User: The target is a HesB/YadR/YfhF-family protein from Ilyobacter: MEISIEENVKKYLIKKEKMILEITYDDPKGCCTPYTPAVQVKAFKEYPNKNSYKSFQVDEFSVFLENSLLEENGFRVYSQVKLPFLPMVIEIEKL

The starting design is an 87-residue minibinder: GLSKEQEEYLMLLLKTLLLAIRNNYDKEEIEIVVNAIREYLEKYGPDLVIEEYEGEEAKGPYYVVASLAAEGRIRRYRVLRKEDANQ

Modelled complex:
């Protein structure tokens, strides 16, 4: 299992003190935009969930991965576009 | 209406809002994105409005942006024509 986090995303999350990532699969109901990805990433300062997800240490980050995603080859957490004056757009893709 | 390039930029702003809501961004960060969309529409699409809403009906040329917040609340936004927003 390969999990990578782009450096600009790391710097952003460290600045926000959100050092815990949760990667899940969720088929969003009532989603209004086309191409909403079913794989999601959330960042936390303190992990609020009690679950049996497998955890990985990726540099400074603790990454919790939903069990249904353990069969995947890996994930890349990245930011495609930096928009002026807006929060970073954090995305995730399967490897 | 919006040019192709303007529509593409609006879609990028809406994607930013969706990801901010779904990825557990702070309320301040979400408000920054909503305001950016509002200002963009005022400049380039003055017949359109973005609004937070309750309910299931979606109208207008752009669809609902909805996700669960980290606090368990569902935040929904839509872009629609001003004439439809008050009905």
């Amino acid at each position: 299992m390969e999990i990578s986090i782009e450096e600009n995303v790391k710097k952003y999350l460290i600045k926000k003190e959100k050092m815990i990532l949760e990667i899940t699969y969720d088929d969003p109901k009532g989603c209004c935009t086309p191409y909403t990805p079913a794989v999601q990433v959330k960042a936390f300062k303190e992990y609020p969930n009690k679950n049996s997800y497998k955890s990985f240490q990726v540099d400074e980050f603790s990454v919790f991965l939903e069990n249904s995603l353990l069969e995947e080859n890996g994930f890349r957490v990245y930011s495609q576009v930096k928009l002026p004056f807006l929060p970073m757009v954090i995305e995730i893709e399967k490897l | 209406g919006l040019s192709k390039e303007q529509e593409e930029y609006l879609m990028l702003l809406l994607k930013t809002l969706l990801l901010a809501i779904r990825n557990n961004y702070d309320k301040e960060e979400i408000e920054i994105v909503v305001n950016a969309i509002r200002e963009y529409l005022e400049k380039y699409g003055p017949d359109l409005v973005i609004e937070e809403y309750e309910g299931e009906e979606a109208k207008g040329p752009y669809y609902v942006v909805a996700s669960l917040a980290a606090e368990g609340r569902i935040r929904r936004y839509r872009v629609l024509r001003k004439e439809d927003a008050n009905q």

Where does it sit?

Reply: The binder's first helix lies along target V81, L83, V89 and E91. The following loop and second helix meet target Y12, K16, K18, P87 and M88. Every structure, and every gain, loss or tie, is a computed estimate rather than a measurement.

User: What does the first trial, Y25N/Y63Q, do?

Reply: It ranks far higher and becomes the running best. In the binder's loop, N25 keeps the hydrogen bond to target M88's backbone but gives up the ring's contact with target P87. Binder position 63, on strand 2, loses contact with target C32. This trial cannot separate the substitutions.

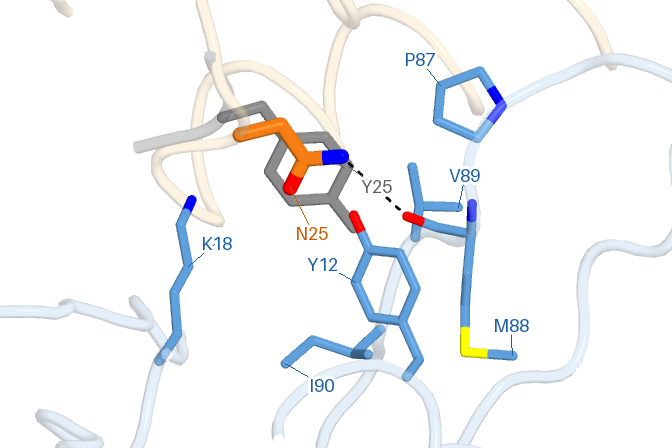
Y25N near target P87 and M88, with the old side chain gray, the new one orange and target residues blue. Each close-up shows one of several predicted models, with close polar atoms joined by dashes; a bond that most other predictions lack is treated as absent in the text.

User: And K15N/I21W/I32V on that design?

Reply: Predicted affinity falls. Short, neutral N15 loses the salt bridge to target E91 and contact with target V81, a plausible cause. Binder position 21 still only grazes target K42, and V32 still meets target P87.

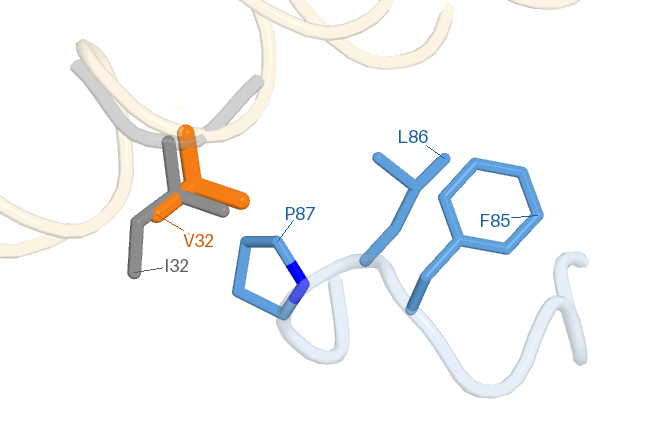
I32V beside target F85, L86 and P87.

User: What about V33I/A69Y?

Reply: The ranking is about level, so neither is kept. On helix 2, I33 rests against target P87 as valine does, and loop position 69 has no lasting contact either way.

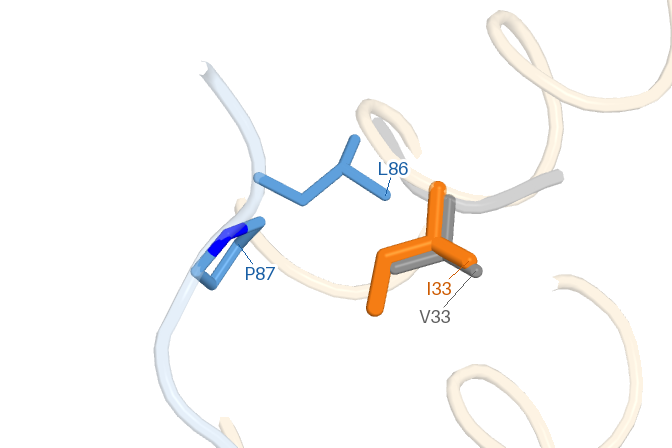
V33I beside target L86 and P87.

User: D26Q/E29L/I32A?

Reply: It comes out far behind in the prediction, with no reliable placement. In the running best, binder D26 pairs with target K16 and K18, E29 with target K16 and Y12, and I32 touches target P87. Removing the acids facing those lysines may hurt, as may shrinking I32.

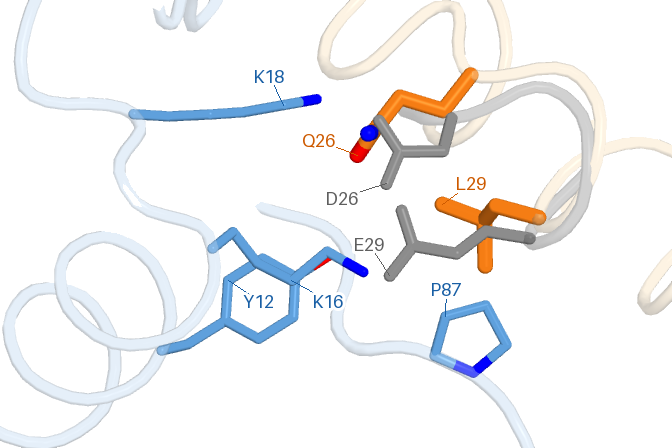
E29L and D26Q overlaid on the earlier pose, near target Y12, K16 and K18.

User: How does T16V/A20R/D26A fare?

Reply: It ranks far lower, and its position is uncertain. Binder D26's salt bridges are again impossible, while arginine puts bulk and charge where T16 and A20 face hydrophobic target V89. Either could contribute.

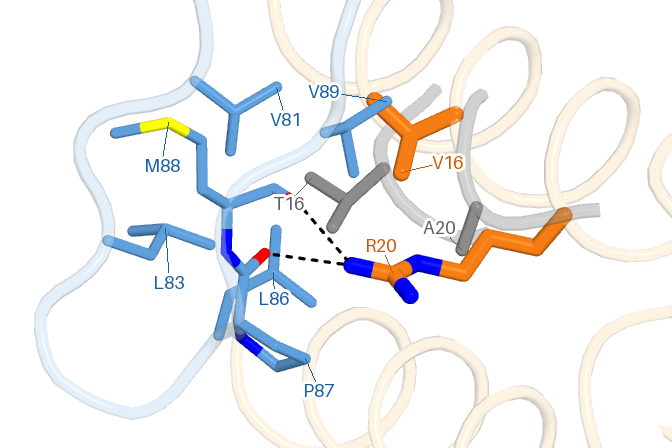
T16V and A20R near target L86 and V89.

User: N25Y/V33I?

Reply: Predicted affinity falls sharply. Binder Y25 keeps the bond to target M88 and adds contact with target P87 and I90, but binder R22 loses its links to target D26 and K42. Since V33I keeps its contact and appears in the earlier tie, tyrosine is the likelier cause.

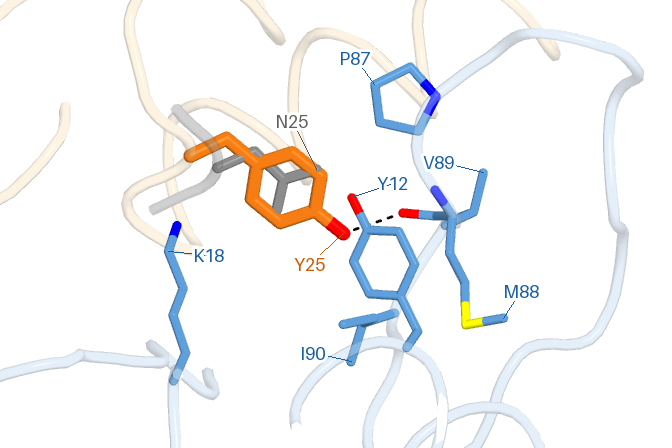
N25Y near target P87, M88 and I90.

User: What happens with L19Y/N24W/E29Y?

Reply: It lands far behind in the prediction, without a settled pose. The rings may fit poorly where L19 meets target V89 and E91, N24 bonds to target A43's backbone, and E29 pairs with target K16.

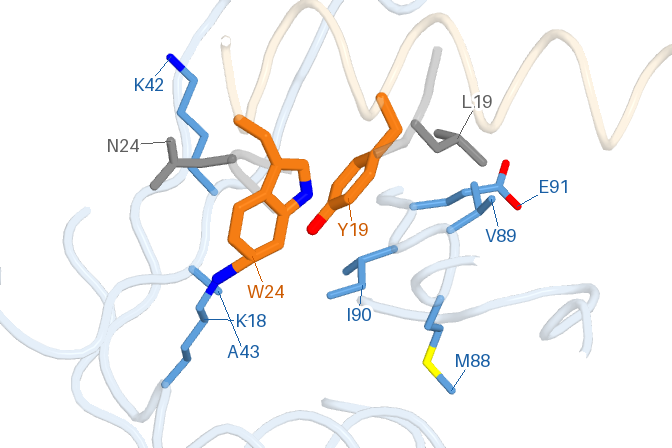
N24W and L19Y near target K18, A43, V89 and E91.

User: K15R/N25D/E29G?

Reply: This ranks far lower and cannot be placed reliably. Arginine preserves the charge facing target E91, but N25 becomes acidic beside target M88's backbone. Glycine removes the side chain reaching target Y12 and K16, and may loosen helix 2.

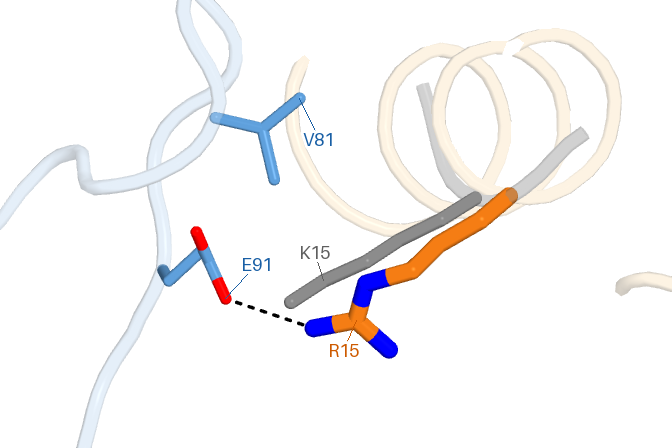
K15R beside target V81 and E91.

User: And I32K/S67Y?

Reply: It ranks lower. Binder position 32 shifts from target P87 to L86, and N25 loses its bond to target M88, suggesting a disturbed loop. Y67, like serine there, makes no stable contact.

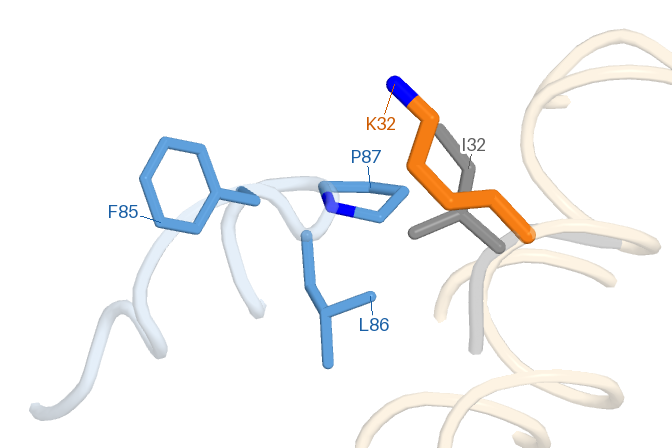
I32K beside target L86 and P87.

User: I21P/E57D/A69M?

Reply: Predicted affinity falls steeply. None of the new residues holds the target, but binder K15 loses target V81 and L19 loses target E91. Proline may distort helix 1, which carries both.

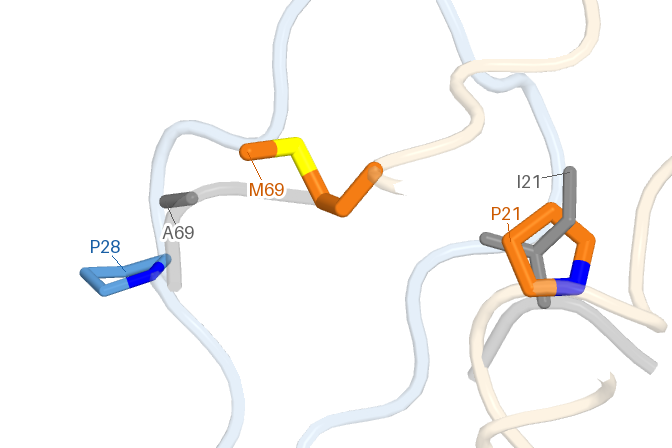
I21P and A69M, with target P28.

User: What does R22P/A36M/S67F do?

Reply: It ranks far lower, with no dependable pose. Proline removes R22's salt bridge to target D26 and may disrupt helix 1. Beforehand, binder A36 only brushes target L86 and S67 has no stable contact.

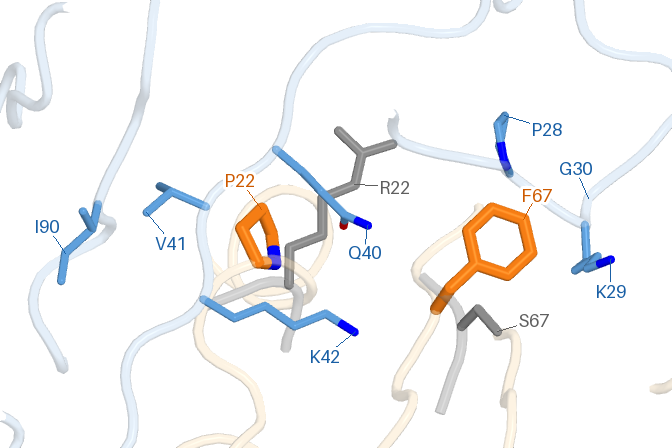
R22P and S67F, with target P28, Q40 and K42.

User: T16L/L19M/N24I?

Reply: The prediction puts it far behind. Binder L16 and M19 still touch target V89, but position 19 loses target E91. I24 meets target I90 instead of F44 and cannot make asparagine's hydrogen bond to target A43, possibly a costly exchange.

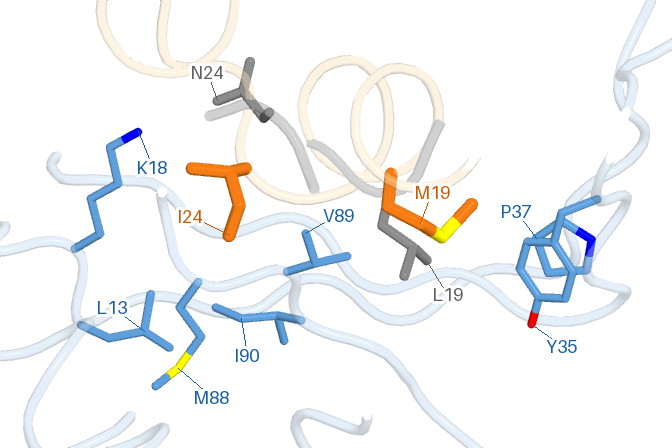
N24I and L19M near target K18, V89 and I90.

User: How about K15R/S67Y/L68S?

Reply: Predicted affinity rises, making this the running best. R15 keeps the salt bridge to target E91 but loses target V81. Binder positions 67 and 68 still make no stable contact, yet neighbouring A69 now rests against target K42 and F44. The strand substitutions may reposition it, though none is isolated.

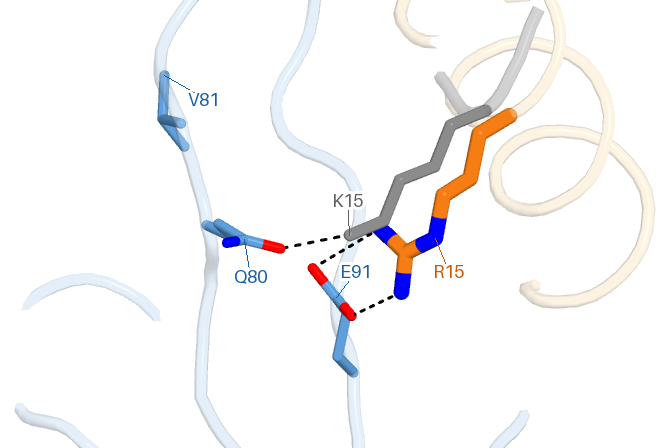
K15R near target Q80, V81 and E91.

User: T16S/E29D/A69E on that design?

Reply: It ranks far lower. Binder D29 keeps glutamate's contacts, but S16, lacking threonine's methyl, loses target L86 and only grazes V89. E69 trades packing against target K42 and F44 for a salt bridge to that lysine. Lost nonpolar contact may explain the fall.

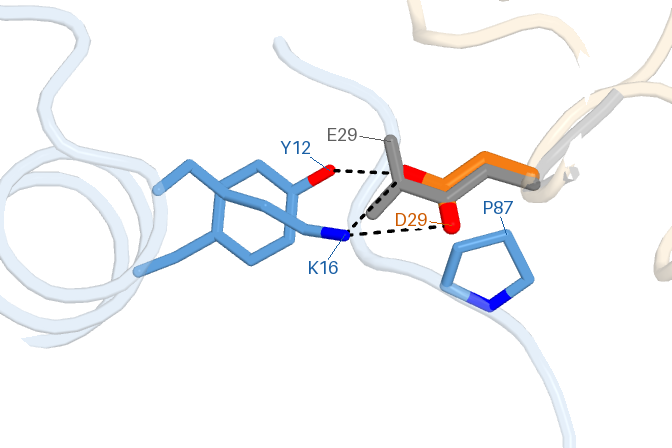
E29D beside target Y12, K16 and P87.

User: N25E/E56K?

Reply: Predicted affinity drops heavily, and the pose is unresolved. Binder E56 has no stable contact to lose, so suspicion falls on placing a longer, charged residue where N25 bonds to target M88's backbone.

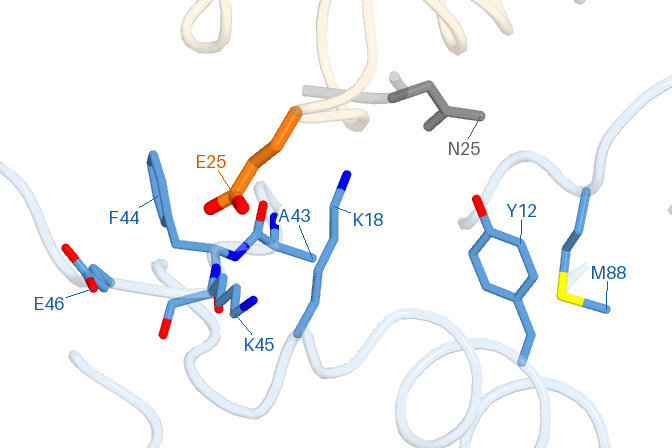
N25E overlaid on the earlier pose, near target Y12, K18 and M88.

User: And L12K/T16F?

Reply: It comes out behind in the prediction. Binder K12 still touches target L83, and F16 adds target V81 and L83, but N23 loses its bond to target V41. The ring may shift the helix, or lysine may suit this hydrophobic patch poorly.

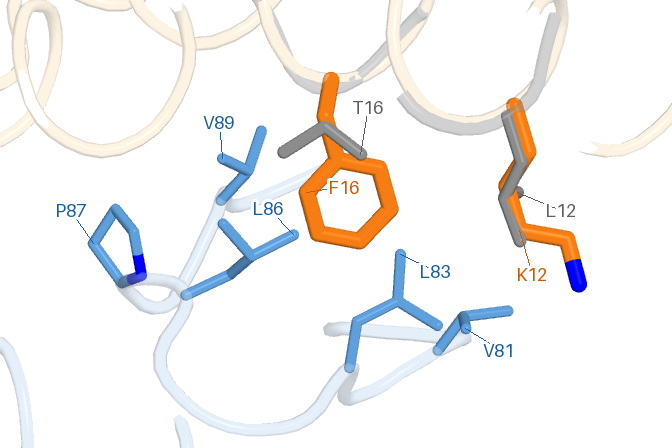
T16F and L12K near target V81, L83, L86 and V89.

User: N24V/N25I/A36Y?

Reply: It ranks far lower, with no trustworthy placement. Valine and isoleucine cannot reproduce the asparagines' hydrogen bonds to the target backbone at A43 and M88, and tyrosine may crowd target L86.

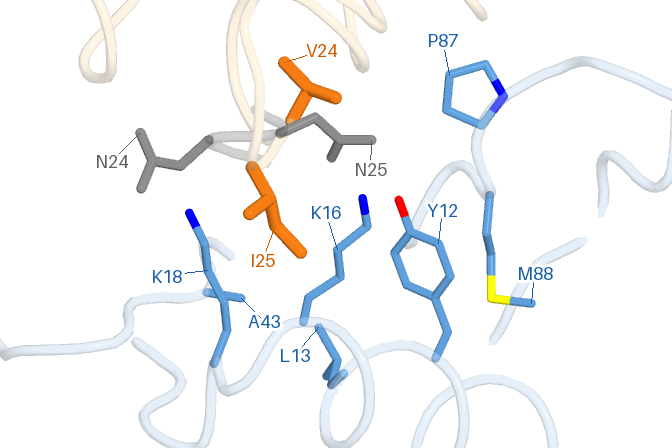
N25I and N24V near target K18, A43 and M88.

User: Which design is best overall?

Reply: The one carrying K15R/Y25N/Y63Q/S67Y/L68S, which ranks far above the start and has a confidently predicted interface: GLSKEQEEYLMLLLRTLLLAIRNNNDKEEIEIVVNAIREYLEKYGPDLVIEEYEGEEAKGPYQVVAYSAAEGRIRRYRVLRKEDANQ

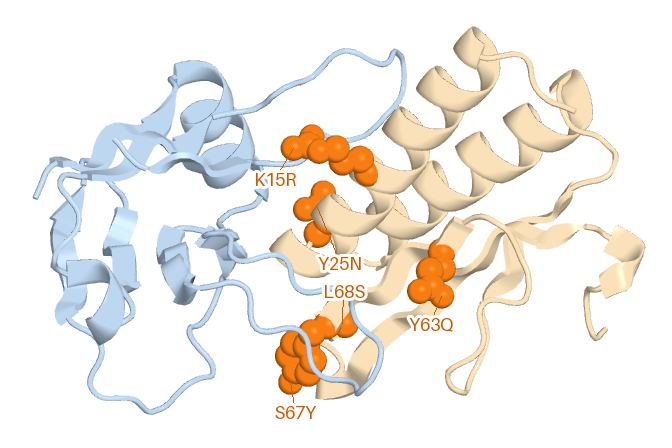
The final complex, with the target pale blue, the binder pale orange and side chains that differ from the start as orange spheres.

User: What does this target want from a binder?

Reply: The predictions favor a compact polar turn, with binder N23, N24 and N25 hydrogen-bonding to the target backbone. They also favor complementary charges: acids at binder 26 and 29 by the target's K16 and K18 patch, a base at 15 for target E91, and R22 for target D26.

Modest side chains supply the modelled packing: binder L12, T16 and L19 along target L83, L86 and V89, binder I32 and V33 against target P87, and binder A69 against target K42 and F44.

Because substitutions come in groups, these preferences are inferences. The predictions argue against hydrophobic replacements at binder 24 or 25, an acid at 25, losing the acids at 26 and 29, lysine at 12 or 32, and proline in helix 1.